The target is a UPF0033 domain-containing protein from Nitrospirota, and the sequence used may be a single domain of it. Its site is a largely nonpolar helical surface with an adjoining loop, covered by the strands of a 93-residue minibinder.

Target sequence: MEVNNDGLRCPMPIARLGQMLLKAKVGDLLTVTATDPPFPSDIRAWCRMTGHTLVSLDESDPRHYVAVIRKEER

Starting binder: RGGSAFVFDPKQGLQILIHVDIDKDDVSVTVVILYKGEIYELSADGKDDKLEFKAKLDDKELTIKVEVLDREKLIVKVRYTFDGKTKEVEREL

Here is the predicted structure of the unmutated complex.
Amino acid sequence: MEVNNDGLRCPMPIARLGQMLLKAKVGDLLTVTATDPPFPSDIRAWCRMTGHTLVSLDESDPRHYVAVIRKEER
Amino acid sequence: RGGSAFVFDPKQGLQILIHVDIDKDDVSVTVVILYKGEIYELSADGKDDKLEFKAKLDDKELTIKVEVLDREKLIVKVRYTFDGKTKEVEREL
């Protein structure tokens, strides 16, 4: 499942991830892209608060972040 | 300089996501609400430390008050009222 947030300002990328997670099953992987600078901090904090797993976060391109999230049981 | 706060109310199916940005004296607040799979976006800016947001979800009003308690440490208070219940949280961003 993919969520493209390129060009969107925080916190919209996190909201769209939350929206997509309602459709996902436990164990599904979601690939989330974003370009807004607060996104790396936001996605780490959001995963910590919700308990969903941040599998990876690629910050190697400061203009394009890619996170992989695994939906965990609530 | 800015940061985000997340407020979850799973019993009401409500998530409130808040981003606060402060540029000199200007405070900009974006509130994004996720409710029953729908996204609502509200924003405001100004020089005040208190901002209020209202949305109608189904036939119920949601009121959200965001207060910046400390501009340097980015400490905010979020108070919301929905379906007759009021909750309040304080976050360092």

All structures and binding effects here are predictions from evaluating modelled interfaces, not measurements.

At the start, binder F6 and F8 lie against target W46 and M49, while binder L17, H19, T30 and V32 surround target P11. Binder L34, I39 and E41 cover the target stretch from M12 to Q19. Hydrogen bonds join binder S4 to target D42 and the backbone of binder G37 to target Q19. Each variant is compared with the parent sequence, the best design so far, and its changes carry forward only if it ranks higher.

Changing D to E at position 26 and D to G at position 59 leaves the ranking essentially unchanged. Neither position, one in a strand and one in a loop, holds a steady target contact before or after, which probably explains the indifference. The parent sequence stays.

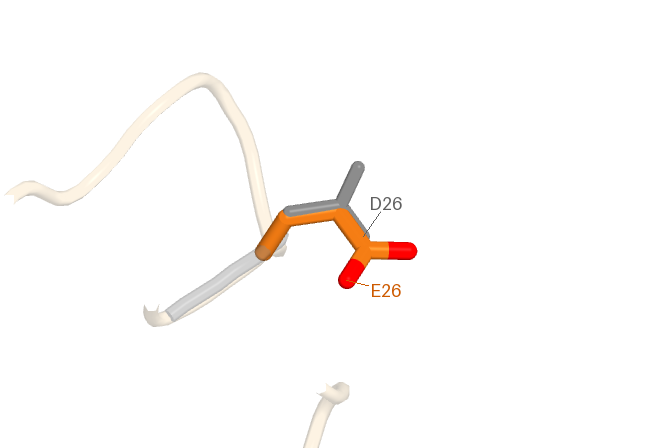
D to E at position 26, with no target residue near enough to draw; close-ups show old side chains in gray, new ones in orange and target residues in blue. Here and below, any dashes link polar atoms that lie close in one sampled model; the text counts only contacts that most of the models share.

A variant with S to V at position 4 and L to A at position 34 ranks far lower and cannot be placed reliably on the target. Valine lacks the hydroxyl that bonds to target D42, and alanine has little of the bulk that leucine rests against target G18 and Q19. Either loss could be responsible.

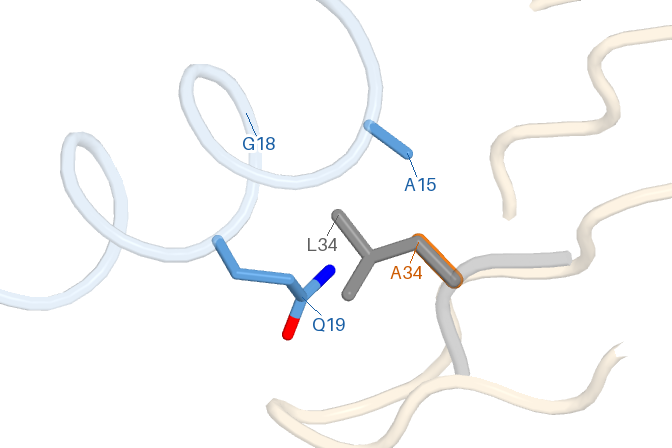
L to A at position 34, with target A15, G18 and Q19.

With S to N at position 4 and E to L at position 38, the design ranks far lower, and its binding geometry is uncertain. Binder E38 only grazes target Q19, so suspicion falls on position 4. Asparagine can donate a hydrogen bond, but may not suit the spacing to target D42.

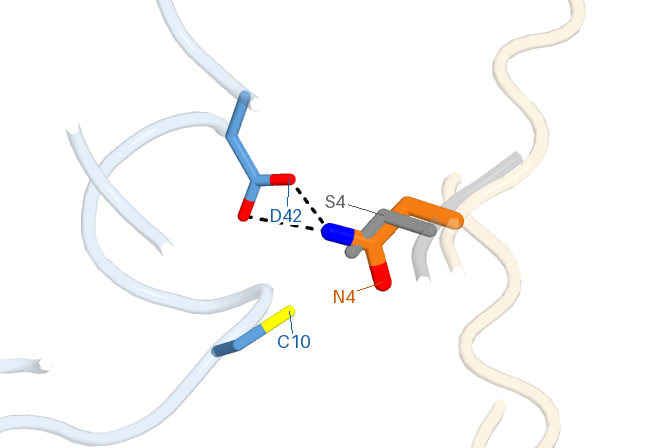
S to N at position 4, with target C10 and D42.

Changing L to F at position 17 and H to S at position 19, both in the second strand, gives a variant that ranks higher and becomes the parent sequence. Phenylalanine keeps leucine's contacts with target P11, I14 and A15, and its broad ring may cover this nonpolar patch more fully. Serine retains target P11 but gives up histidine's contacts with C10 and P38. Elsewhere, binder L34 gains target L22 and binder F6 loses target D42. Neither change can be credited alone.

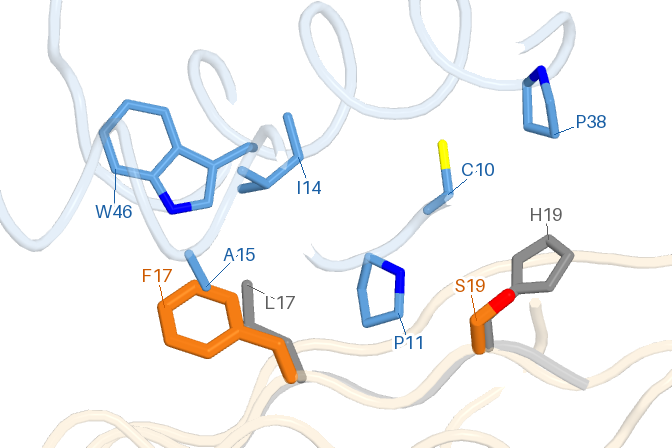
L to F at position 17 and H to S at position 19, with target C10, P11, I14, A15, P38 and W46.

The variant carrying A to I at position 5 and F to I at position 8 ranks higher, and both changes enter the parent sequence. Position 5 has no steady target contact either way. Position 8 keeps target M49 but loses T50, while binder F6 regains target D42. The contacts do not clearly explain the gain, though branched isoleucines may favor the shape of this first strand.

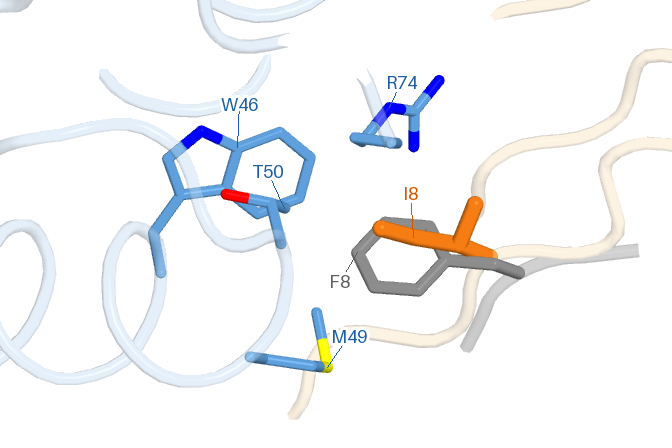
F to I at position 8, with target W46, M49, T50 and R74.

Changing F to L at position 6 and F to Y at position 17 makes the design rank far lower, with no dependable model of the complex. In the parent sequence, binder F6 meets target I14, D42, W46 and M49, and binder F17 now also reaches W46. Leucine removes one ring's flat surface, and tyrosine adds a hydroxyl that may be costly to bury.

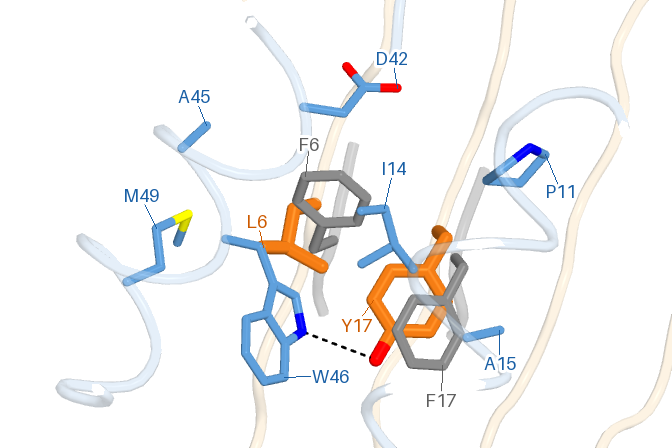
F to L at position 6 and F to Y at position 17, with target P11, I14, A15, D42, W46 and M49.

Together, F to K at position 6 and Q to N at position 15 rank far lower and leave the binder's placement unresolved. Binder Q15 only brushes target G18 and L22. The likelier cause is replacing a ring with a flexible, charged chain among target I14, W46 and M49.

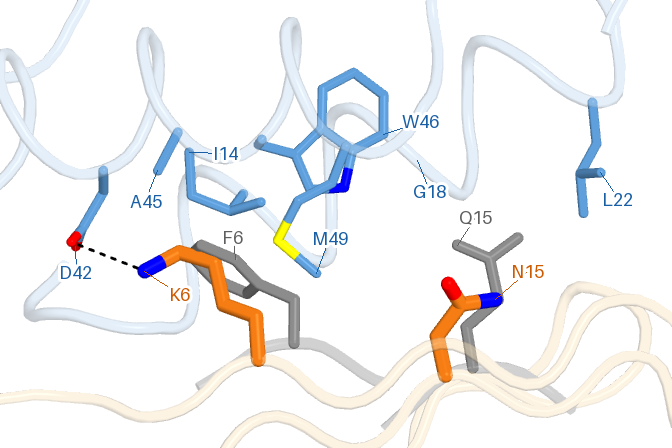
F to K at position 6 and Q to N at position 15, with target I14, G18, L22, D42, W46 and M49.

In the third strand, V to T at position 32 and L to I at position 34 yield a variant that ranks far lower and has no trustworthy bound structure. Threonine puts a hydroxyl where valine meets nonpolar target P11, M12 and A15. Isoleucine branches closer to the backbone than leucine and may fit poorly against target G18, Q19 and L22.

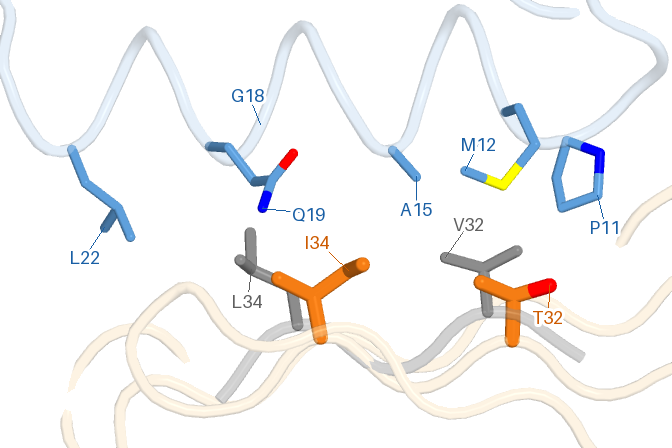
V to T at position 32 and L to I at position 34, with target P11, M12, A15, G18, Q19 and L22.

Changing S to P at position 19 and E to D at position 41 ranks far lower. Proline touches target C10 as well as P11, but lacks a backbone amide hydrogen and may distort its strand. The shorter aspartate hardly reaches target M12. Binder T30 loses target P11 and binder V32 loses target A15, and new contacts with target W46 and T50 apparently do not compensate.

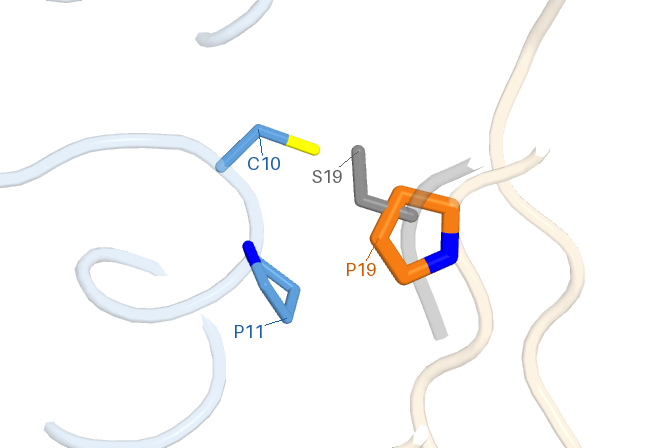
S to P at position 19, with target C10 and P11.

The pairing of S to Y at position 4 with E to I at position 41 ranks far lower, and no convincing complex emerges. Tyrosine's hydroxyl sits at the end of a bulky ring, probably too far out to copy serine's bond to target D42. Isoleucine could suit target M12 chemically, but its own effect is not isolated.

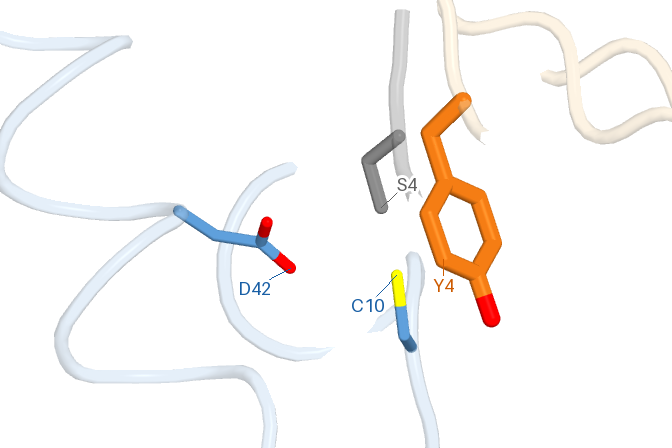
S to Y at position 4, with target C10 and D42.

With S to T at position 4 and F to Q at position 6, the variant ranks far lower. Threonine loses the hydrogen bond to target D42, only skimming it and P11. Glutamine bonds to the backbone of target D42 and W46 and lies against A45 and W46, but gives up I14 and M49. Binder T30, V32 and L34 also shed contacts. The new polar bonds seem a poor exchange for nonpolar coverage.

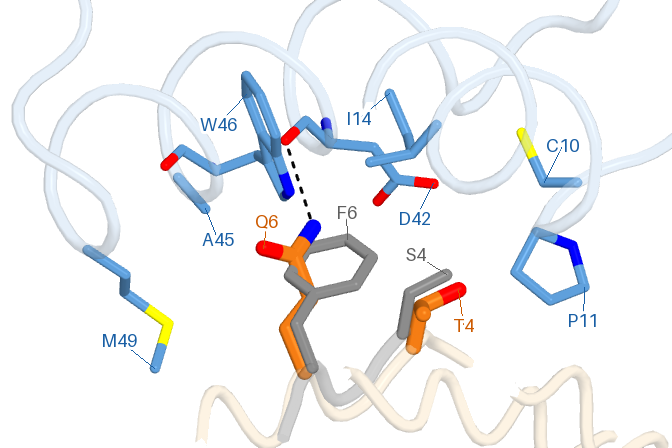
S to T at position 4 and F to Q at position 6, with target P11, I14, D42, A45, W46 and M49.

A variant combining V to A at position 32 with G to W at position 37 ranks lower. Alanine makes only faint contact with target P11, M12 and A15, probably leaving a gap. Tryptophan keeps the loop's backbone bond to target Q19 and adds target L22, and binder S19 gains target C10, without a net benefit.

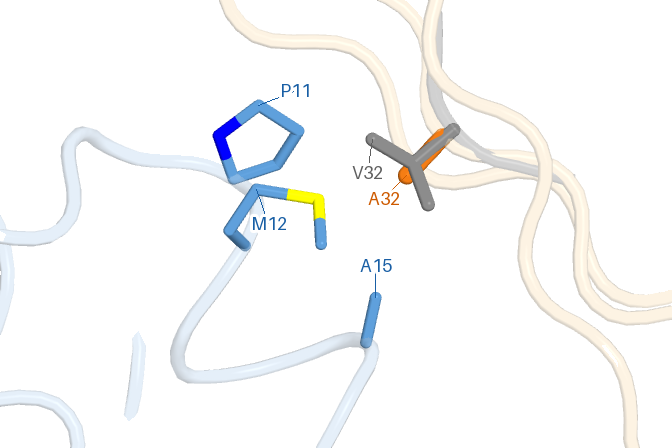
V to A at position 32, with target P11, M12 and A15.

Changing I to L at position 18 and T to A at position 30 produces a variant that ranks level with the parent sequence and is not adopted. Position 18 remains marginal to target P11. Alanine trades threonine's firmer contact with P11 for light touches on target C10 and P11, suggesting that this contact contributes little.

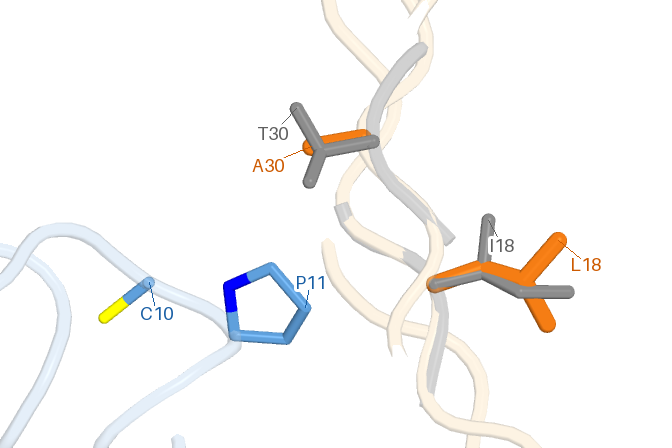
I to L at position 18 and T to A at position 30, with target C10 and P11.

The design ranks far lower with F to V at position 6 and F to W at position 17. Valine retains only target M49, losing I14, D42 and W46. Tryptophan keeps its predecessor's contacts and binder Q15 bonds to target W46, but binder S4 loses target D42, and binder S19 and T30 lose target P11. A larger ring at 17 apparently cannot replace the ring at 6.

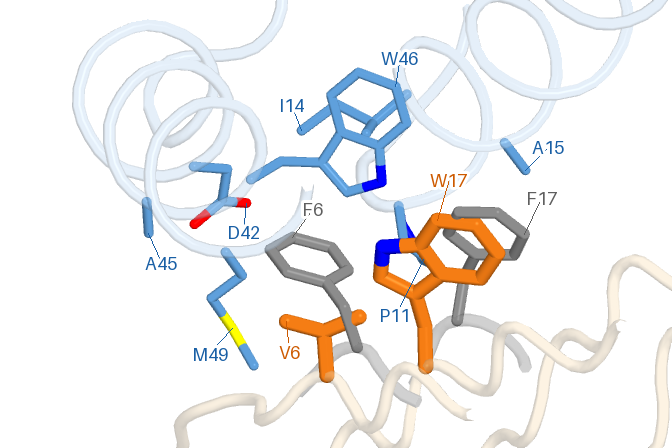
F to V at position 6 and F to W at position 17, with target P11, I14, A15, D42, W46 and M49.

Shortening two side chains, I to V at position 18 and E to D at position 41, gives a design that ranks lower. Valine still grazes target P11, aspartate still meets target M12, and binder S19 gains a bond to the backbone of target C10. These contacts do not explain the decline, though both variants with aspartate at 41 fall below the parent sequence.

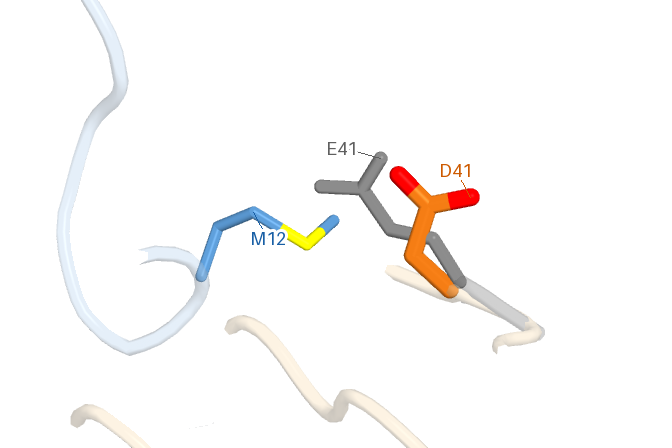
E to D at position 41, with target M12.

Changing V to I at position 32 and G to A at position 37 ranks lower. The contacts with target P11, M12 and A15 and the backbone bond to target Q19 all persist, so they offer no explanation. Isoleucine may crowd a space sized for valine, or the loop may need glycine's backbone freedom.

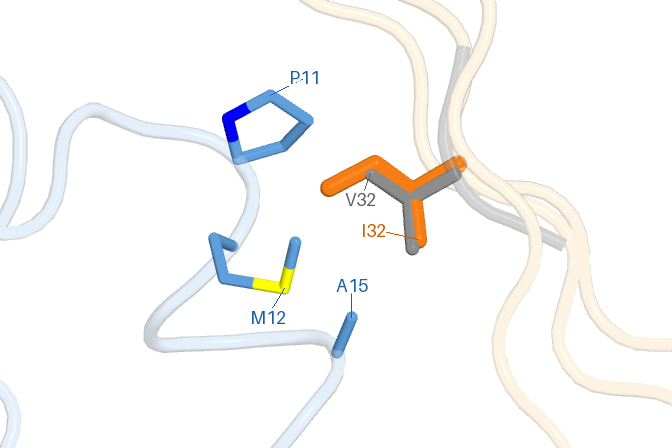
V to I at position 32, with target P11, M12 and A15.

With I to L at position 8 and I to F at position 39, the variant ranks lower. Leucine adds target W46 alongside M49. Phenylalanine keeps target A15, R16 and Q19 but loses M12, as does binder E41, and binder L34 loses target G18. The ring may disrupt the close fit of the fourth strand along this helix.

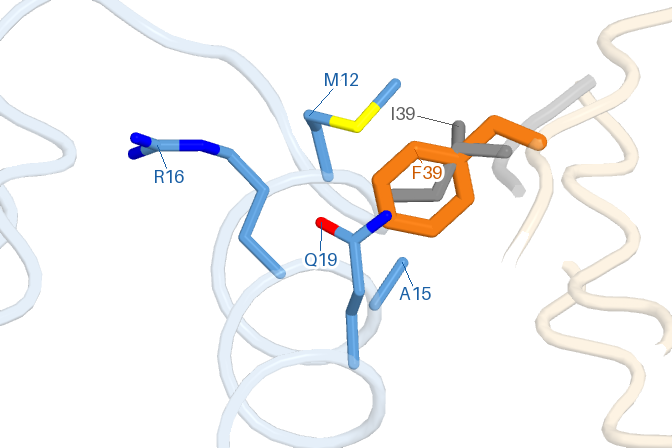
I to F at position 39, with target M12, A15, R16 and Q19.

A variant with F to H at position 6 and I to Q at position 18 ranks far lower. Histidine still meets target I14, D42, W46 and M49, and position 18 stays marginal to target P11, so the contacts leave the drop unexplained. A more polar ring may suit this patch poorly, or glutamine may weaken the binder's fold.

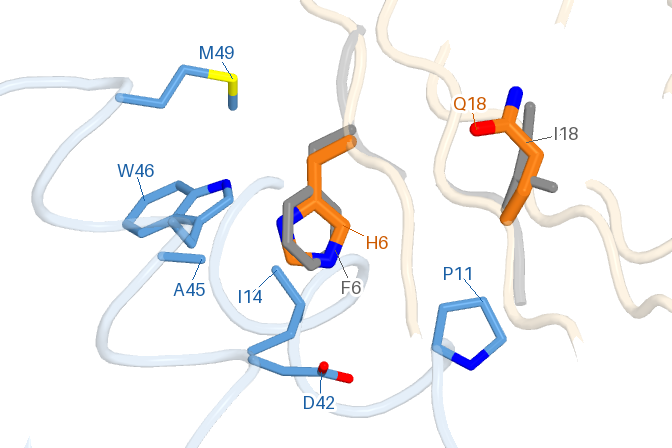
F to H at position 6 and I to Q at position 18, with target P11, I14, D42, W46 and M49.

The best design overall carries A to I at position 5, F to I at position 8, L to F at position 17 and H to S at position 19. It ranks higher than the start, and its interface is predicted with confidence.

Final binder: RGGSIFVIDPKQGLQIFISVDIDKDDVSVTVVILYKGEIYELSADGKDDKLEFKAKLDDKELTIKVEVLDREKLIVKVRYTFDGKTKEVEREL

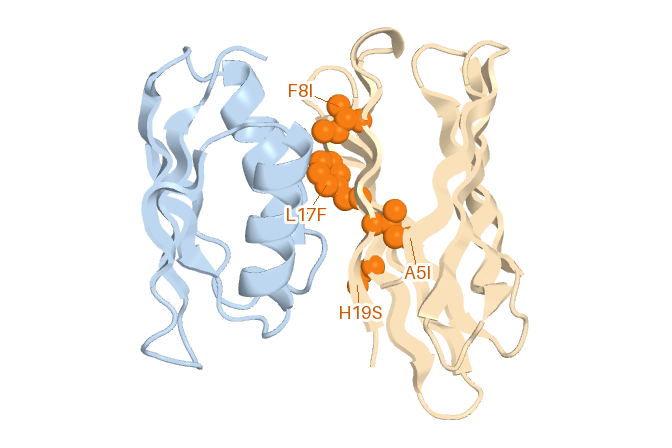
The final complex, with the target in pale blue, the binder in pale orange and side chains that differ from the start as orange spheres.

The predictions favor closely fitted nonpolar side chains flanked by hydrogen bonds, although paired changes make each position's role an inference. The clearest preferences are binder F6 against target I14, W46 and M49, and the small hydroxyl of binder S4 at target D42. Every variant that alters either ranks far lower. Binder F17 suits target P11, I14, A15 and W46, with a small serine at 19 and isoleucines at 5 and 8.

Along the target stretch from P11 to L22, the models favor medium aliphatic side chains at binder V32, L34 and I39, glycine at 37 with its backbone bond to target Q19, and the reach of binder E41 toward target M12. Binder positions 26, 30 and 59 appear tolerant. The predictions argue against polar or smaller residues at 6, resizing 32, a ring at 39, proline at 19, and trading the existing fit for extra contacts elsewhere.